Scientist: The target is serine O-acetyltransferase from Segatella copri: MEVWGTYPMGGVKSCDLAYCKNIGKGFVLMHGFGTVFNSFIKIGNNCTVLHNVTIGAGKNGVPTIGNNVYIGAGAIIIGGITVGNNVSIGAGAIVVEDVPSNTTIVSQKARIILHS

The starting minibinder is: SGFKDFAKMLLEKILRMVENASKEEKLQLLLQFRDVVYDVLGLSKKETIKIYRKVFKKMGVDFEEYEEDLFNQ

Co-folded model of the target and the binder:
């Protein structure tokens, strides 16, 4: 297993939920391959995450994900941000800022979502 | 820190996502991701150039085609 600040881009090791202690009930990992979590992320209840999803740290911390969140294939969520409750994050979305509750982010073709 | 390797993995992922996009569409995304590497991952311009060069070479993308627009203002 990898130490903090370093992660290998290898098959099965890139998806290791045993190291994540802050995942709520009802978590669903669909198709799991290629999905990479920082072990300090917080994920609420009833979240669904598809394959090739990256949820990782930035310089200001790690993401906190609320309840009832759907994260589409290939999405990238990084930094010390908060994703609220009842959020749908579309496939390929790149999320680097807070997402309010009850938001649907529709992304096709790797669109970066910035609200500066 | 390990943010260099993380940035490399993310850049590879992004380039695969837009493999078939136009040069202009790729450039817009690469500029936006450059700012993510600066602001969210906290890497310097010098470190970011090295990452882009290395990943572009690995993935067969001509870095010199984009270098001026990405890193020379």
């Amino acid at each position: 297993m990898e130490v903090w600040g370093t992660y290998p881009m290898g098959g099965v090791k890139s998806c290791d939920l045993a190291y994540c202690k802050n995942i709520g009930k009802g978590f669903v990992l669909m198709h799991g391959f290629g999905t990479v979590f920082n072990s300090f992320i917080k994920i609420g209840n009833n979240c669904t995450v598809l394959h090739n999803v990256t949820i990782g740290a930035g310089k200001n911390g790690v993401p906190t994900i609320g309840n009832n969140v759907y994260i589409g294939a290939g999405a990238i969520i990084i930094g010390g941000i908060t994703v609220g409750n009842n959020v749908s994050i579309g496939a390929g979305a790149i999320v680097v800022e807070d997402v309010p509750s009850n938001t649907t982010i529709v992304s096709q073709k790797a669109r970066i979502i910035l609200h500066s | 820190s390990g943010f260099k390797d993380f940035a490399k993995m993310l850049l590879e992922k992004i380039l695969r996502m837009v493999e078939n996009a136009s040069k202009e569409e790729k450039l817009q995304l690469l500029l936006q991701f450059r700012d993510v590497v600066y602001d969210v991952l906290g890497l310097s311009k010098k470190e970011t150039i090295k990452i882009y060069r290395k990943v572009f070479k690995k993935m067969g993308v001509d870095f010199e085609e984009y270098e001026e627009d990405l890193f020379n203002q």

Colleague: All structures and binding effects here are inferred by computation, not observed.

Scientist: The first mutant puts tyrosine in place of binder Met17, which rests on target Ala110, and methionine in place of Phe33, which grazes target Ile112. How does that alter the interaction?

Colleague: Predicted binding is about the same, so the starting design remains our template. The binder shifts, setting Tyr17 against target Gly92 but losing its packing on Ala110 and Ile112. Gains and losses may cancel.

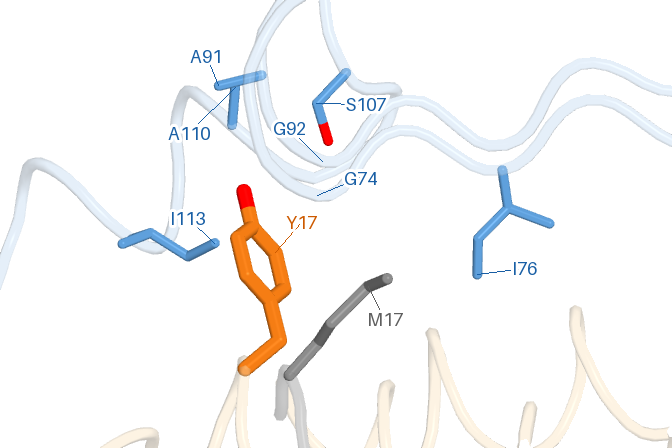
Tyrosine in place of Met17 near target Gly92 and Ala110, with the old side chain gray, the new orange and target residues blue. Throughout, dashed lines are the polar contacts of just the one model drawn; some don't hold up in repeat predictions, and the text doesn't count them.

Scientist: Take aspartate in place of Glu24, which has no steady contact, and glutamine in place of Leu29, which lies against target Ala110 and Ile112. True or false: this favors binding.

Colleague: True, by prediction, and this becomes the template. Gln29 only brushes target Ile94 and Gln108, and the binder shifts, losing packing on Ala110 and Ile112. The contacts don't explain the gain.

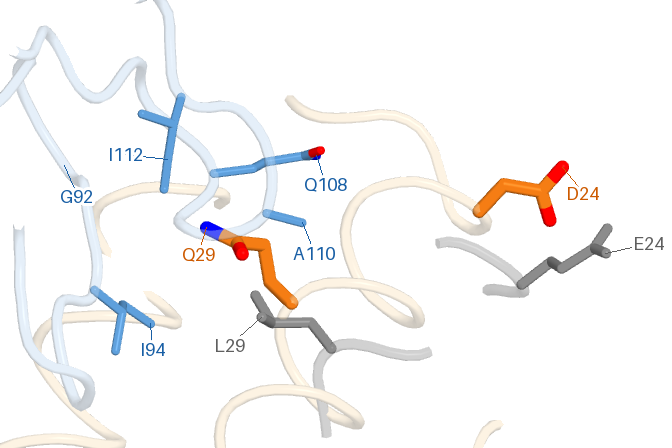
Glutamine in place of Leu29 and aspartate in place of Glu24, with target Ile94, Gln108 and Ile112.

Scientist: Binder Leu10 sits on target Thr54 and Ile76, while binder Leu41 skims target residues 57 to 59 and Ile78. Is methionine in place of Leu10, with glycine in place of Leu41, beneficial?

Colleague: No, it is predicted to be highly detrimental. No reliable pose emerges, so neither mutation can be singled out.

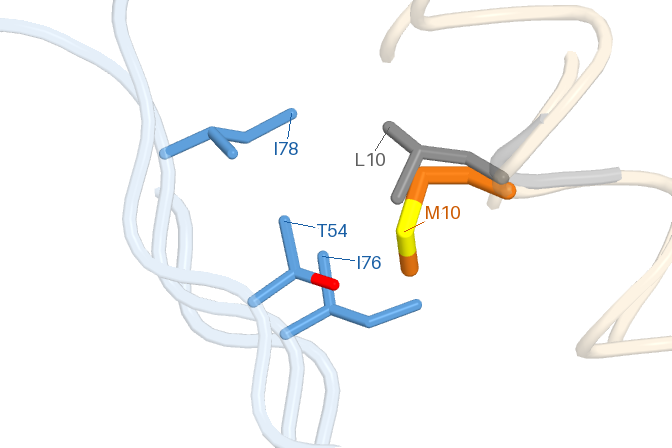
Methionine in place of Leu10, overlaid on the template's pose beside target Thr54, Ile76 and Ile78.

Scientist: How does that same methionine look with asparagine in place of Gln32, which grazes target Ile94?

Colleague: Poor; modelled binding deteriorates sharply, again without a dependable pose. The shared methionine is the suspect, perhaps fitting less snugly than branched leucine.

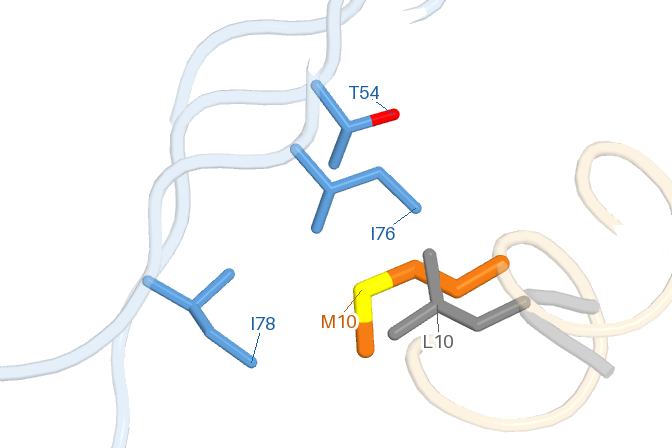
Methionine in place of Leu10, with target Thr54, Ile76 and Ile78.

Scientist: Binder Lys13 hydrogen-bonds to target Thr54 and the Gly34 backbone. Does arginine in its place, with threonine in place of Leu10, make a weaker binder?

Colleague: Yes, much weaker in the prediction, with its placement uncertain. Threonine may be too short and polar to cover target Ile76, though arginine could contribute.

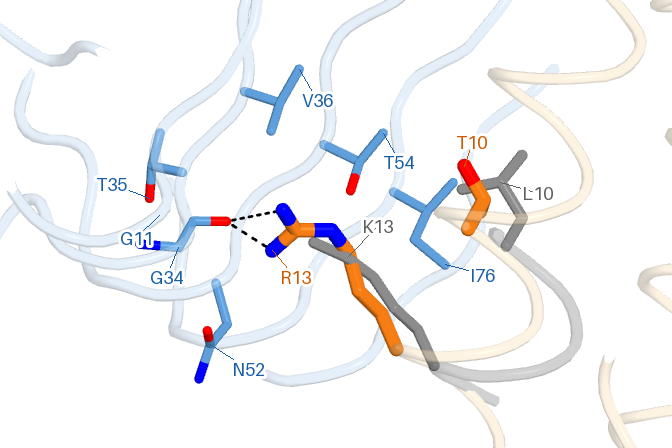
Arginine in place of Lys13 and threonine in place of Leu10, with target Gly34, Thr54 and Ile76.

Scientist: Next come glutamine in place of Lys13 and alanine in place of Val36, which contacts target Ile78 and Val96. Arginine also replaces Glu12 and serine replaces Asp62, both without steady contacts. How does the interaction change?

Colleague: It is predicted to be enhanced, and all four mutations enter the template. In a shifted pose, binder Gln13 hydrogen-bonds to the target backbone at Asn52, and binder Gln29 at Gly92, while binder Asp39 loses its bond to target Lys59. Neutral amides may suit these exposed loop backbones, but no mutation is isolated.

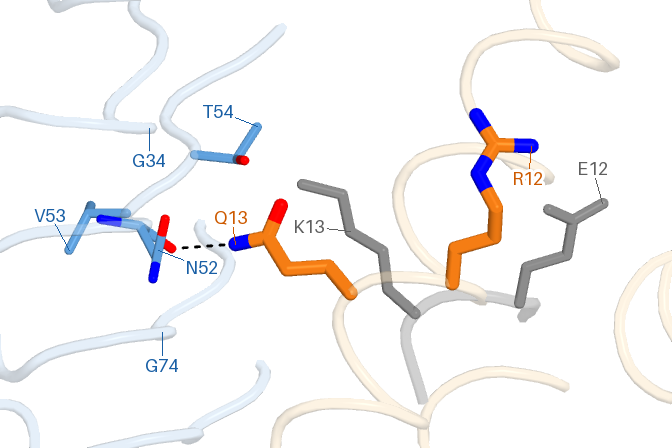
Glutamine in place of Lys13 and arginine in place of Glu12, with target Gly34, Asn52 and Thr54.

Scientist: True or false: alanine in place of Leu10, with methionine in place of Phe33, now resting on target Ile94, would favor binding.

Colleague: False; it is expected to disfavor binding strongly. The pose shifts, Ala10 scarcely reaches target Ile76, and Met33 only skims target Ile76 and Ile94. Lost hydrophobic packing is the likely cost.

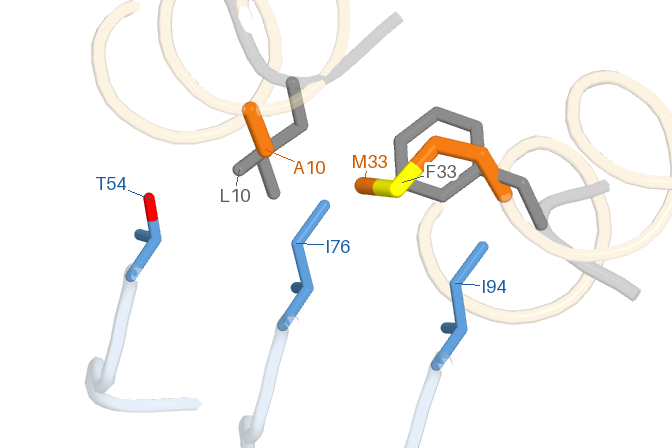
Alanine in place of Leu10 and methionine in place of Phe33, with target Thr54, Ile76 and Ile94.

Scientist: Can methionine in place of Phe33 be regarded as beneficial alongside asparagine in place of Asp39, which lightly touches target Lys59?

Colleague: Yes, the pair is predicted to be beneficial and joins the template. Met33 settles on target Ile76, Asn39 still grazes target Lys59, and binder Gln13 gains a hydrogen bond to target Thr54. Flexible methionine may fit well when Leu10 is present, which points to alanine as the previous mutant's problem.

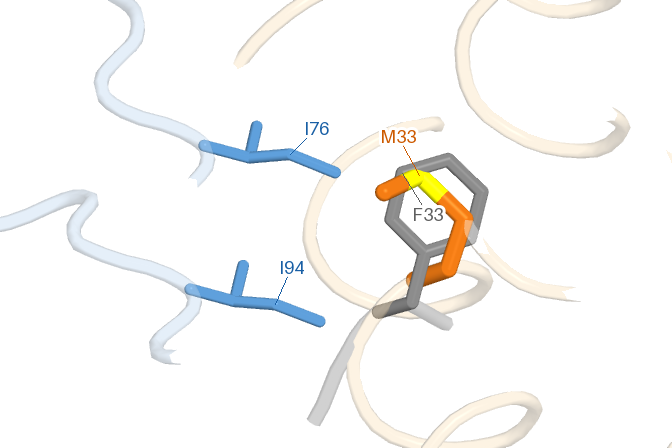
Methionine in place of Phe33, with target Ile76 and Ile94.

Scientist: How does asparagine in place of Leu10 look, with methionine in place of Ile14, which spans target Ile76 and Ile94?

Colleague: Poor; computed binding falls steeply, and no trustworthy pose remains. An amide against Ile76 would plausibly give up water without finding hydrogen-bond partners.

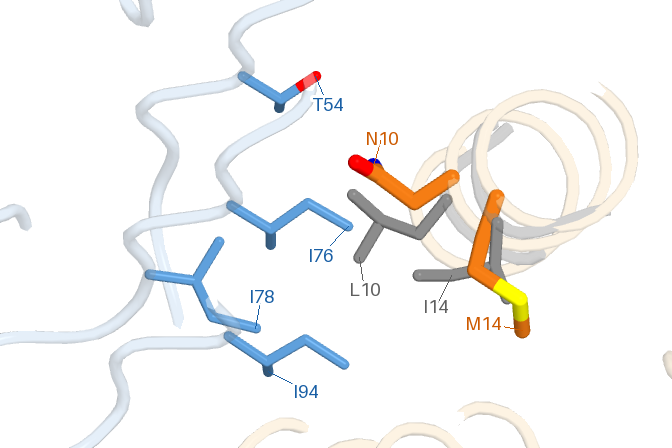
Asparagine in place of Leu10 and methionine in place of Ile14, overlaid on the template's pose beside target Thr54, Ile76 and Ile94.

Scientist: Binder Phe3 lies on target Gly58 and Lys59, and binder Gln29 bonds to target Gly92 and touches Lys109. Asparagine goes in place of Phe3 and arginine in place of Gln29, while leucine and phenylalanine replace the lightly contacting Gln32 and Leu41. Is the binder weaker?

Colleague: Yes, far weaker by prediction. With four mutations and no credible pose, the cause stays open.

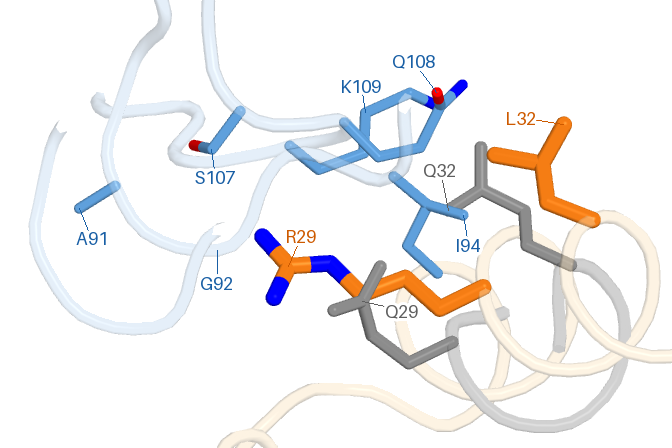
Arginine in place of Gln29 and leucine in place of Gln32, with target Gly92, Ile94 and Gln108.

Scientist: Binder Val40 nestles against target Ile78 and Val96 and bonds backbone to backbone with Lys59. How does tyrosine in its place, with alanine in place of Met33 on target Ile76, alter the interaction?

Colleague: The modelled interaction is greatly diminished, with no settled pose. Tyrosine may crowd valine's niche, while alanine may leave a gap.

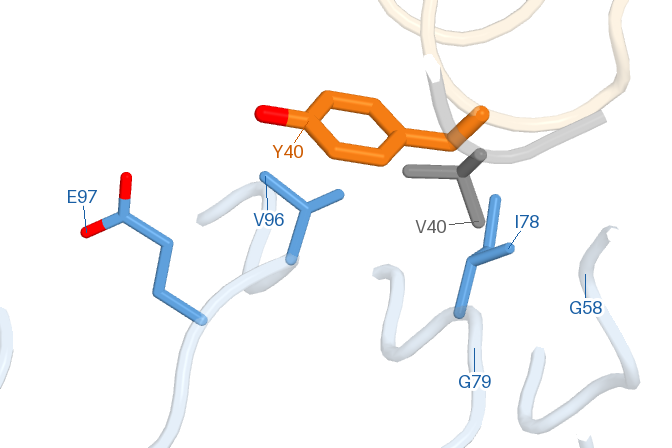
Tyrosine in place of Val40, with target Ile78 and Val96.

Scientist: Take arginine in place of Glu25, which lacks steady contacts, and tyrosine in place of Gln32, which brushes target Ile94 and Gln108. True or false: this favors binding.

Colleague: False; predicted binding is heavily disfavored. Arg25 gains a hydrogen bond to target Ser107 and Tyr32 still grazes target Ile94, so the contacts leave the drop unexplained.

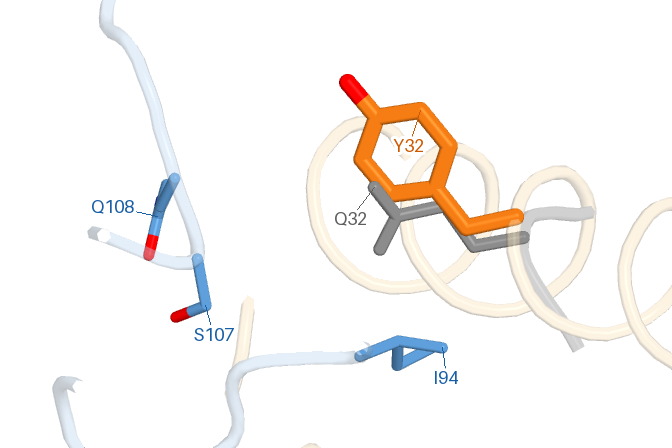
Tyrosine in place of Gln32, with target Ile94, Ser107 and Gln108.

Scientist: Now tyrosine goes in place of Phe3, on target Gly58 and Lys59, and glutamate in place of Ile14, on target Ile76 and Ile94. Methionine also replaces Glu25, and proline Leu41. Is that beneficial?

Colleague: No, it is computed to be severely detrimental, leaving the pose unresolved. Burying a charge against isoleucines or putting proline in a helix could each be responsible.

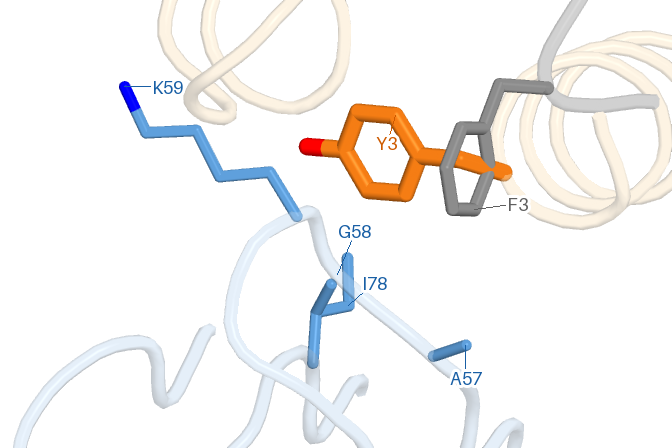
Tyrosine in place of Phe3, with target Ala57, Gly58 and Lys59.

Scientist: How does tyrosine in place of Leu10 look, with glutamate in place of Gly42, a loop residue grazing target Lys59?

Colleague: Poor; expected binding deteriorates greatly. Tyr10 trades target Ile76 for Ile78 and bonds to the Ala57 backbone, and Glu42 leans on target Lys59. But binder Phe6 loses target Thr54, Gly56 and Ile78, suggesting that the new ring displaces a valuable neighbor.

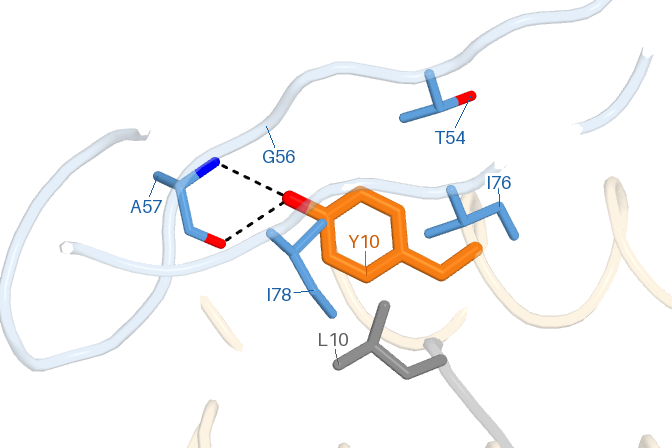
Tyrosine in place of Leu10, with target Thr54, Ala57, Ile76 and Ile78.

Scientist: Does glycine in place of Met17, now on target Gly74, with lysine in place of Gln29, on target Gly92 and Lys109, weaken the binder?

Colleague: No, it is predicted to bind more strongly and becomes the template. Gly17 has no steady contact, Lys29 keeps only the bond to target Gly92, and binder Gln32 closes onto target Ile94. Removing bulk may let the second helix seat better.

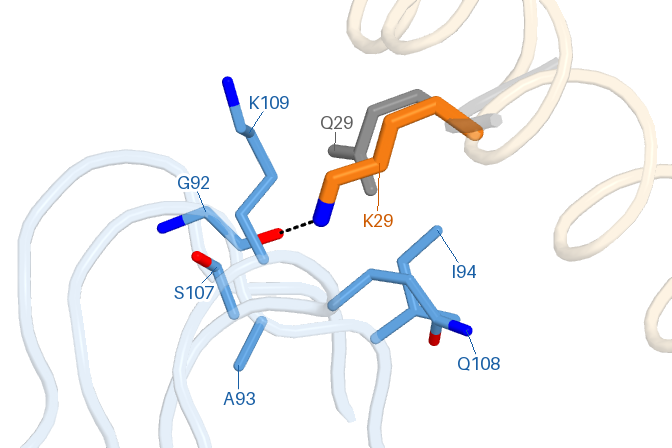
Lysine in place of Gln29, with target Gly92, Ile94 and Lys109.

Scientist: What happens to the interaction with methionine in place of Phe3, now covering target Ala57 through Lys59, and asparagine in place of Gln32, on target Ile94?

Colleague: It is diminished in the prediction. Binder Met3 touches the target's Met9 and Gly58, and Asn32 hardly reaches target Ile94. A flat ring and a longer amide probably cover these surfaces better.

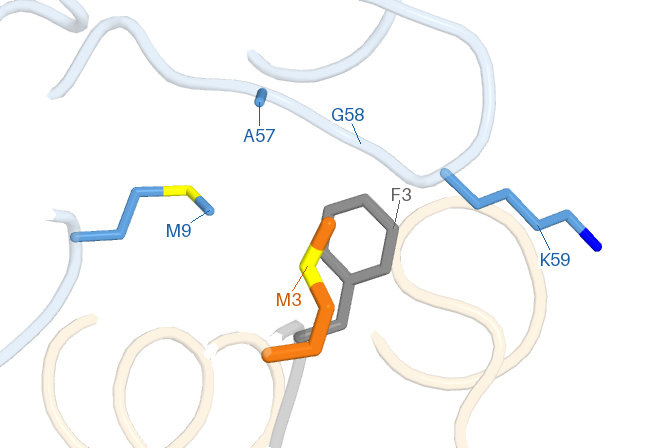
Methionine in place of Phe3, with target Met9, Ala57, Gly58 and Lys59.

Scientist: Binder Gln13 now bonds to target Thr54 and the Asn52 and Gly74 backbones, and touches Ile76. Put arginine in its place, isoleucine in place of both binder Met9, which grazes target Thr54, and Lys29, bonded to target Gly92, and aspartate in place of Lys45, which has no steady contact. True or false: binding is favored.

Colleague: False; modelled binding is strongly disfavored. In a shifted pose, Arg13 gains a bond to target Gly34 but loses Gly74 and Ile76. Ile29 meets target Ile94 but gives up the Gly92 bond. Those lost backbone bonds may matter most.

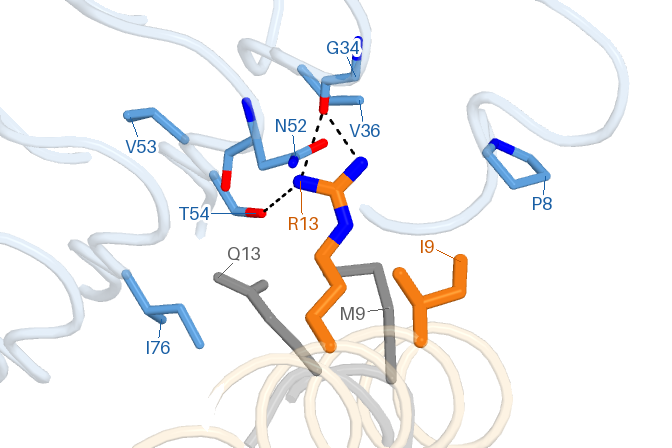
Arginine in place of Gln13 and isoleucine in place of binder Met9, with target Gly34, Asn52 and Thr54.

Scientist: Can asparagine in place of that same Gln13, with lysine in place of the non-contacting Glu25, be regarded as beneficial?

Colleague: No, it is predicted to be very detrimental. Asn13 merely brushes target Thr54, and Lys25 makes no steady contact. One methylene shorter, asparagine apparently cannot reach glutamine's partners.

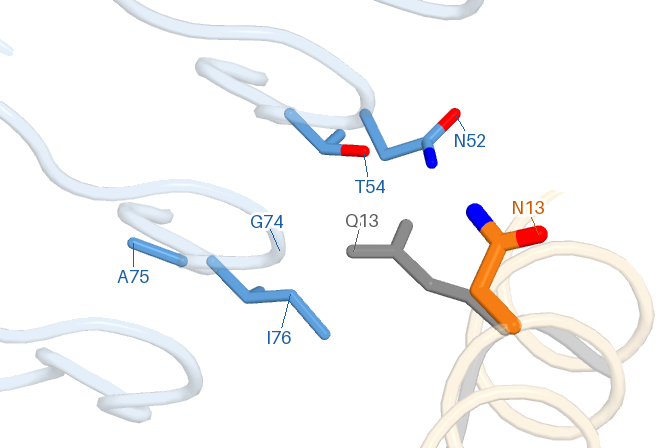
Asparagine in place of Gln13, with target Asn52, Thr54 and Gly74.

Scientist: Which design is best overall?

Colleague: The template carrying Arg12, Gln13, Gly17, Asp24, Lys29, Met33, Ala36, Asn39 and Ser62. It is predicted to bind far better than the start, with a confidently modelled interface: SGFKDFAKMLLRQILRGVENASKDEKLQKLLQMRDAVYNVLGLSKKETIKIYRKVFKKMGVSFEEYEEDLFNQ

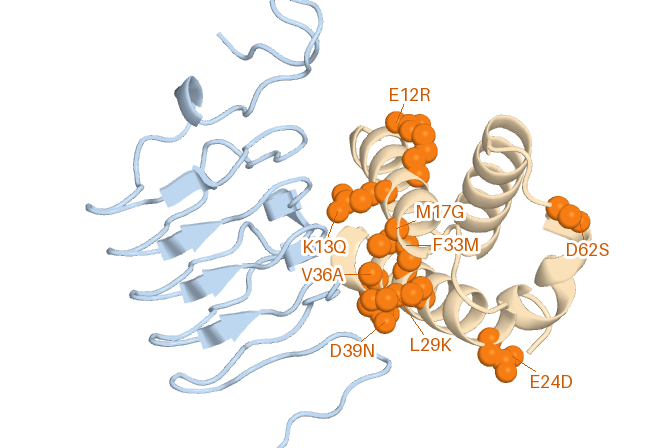
The final complex, with the target pale blue, the binder pale orange and side chains that differ from the start as orange spheres.

Scientist: What does this target want from a binder?

Colleague: The predictions favor well-fitted hydrophobic side chains over the target's Thr54, Ile76, Ile78, Ile94 and Val96, supplied by binder Phe6, Leu10, Ile14 and Val40, with Phe3 lying along target Ala57 to Lys59. They also favor hydrogen bonds to the target's loop backbones: binder Gln13 to Asn52 and Gly74, glutamine or lysine at binder position 29 to Gly92, and the binder's Val40 backbone to Lys59.

They disfavor every Leu10 replacement tried, arginine or asparagine at binder position 13, glutamate at 14, tyrosine at 40, and replacing Phe3 or Gln32. Each came with other mutations, so those individual cautions remain inferences.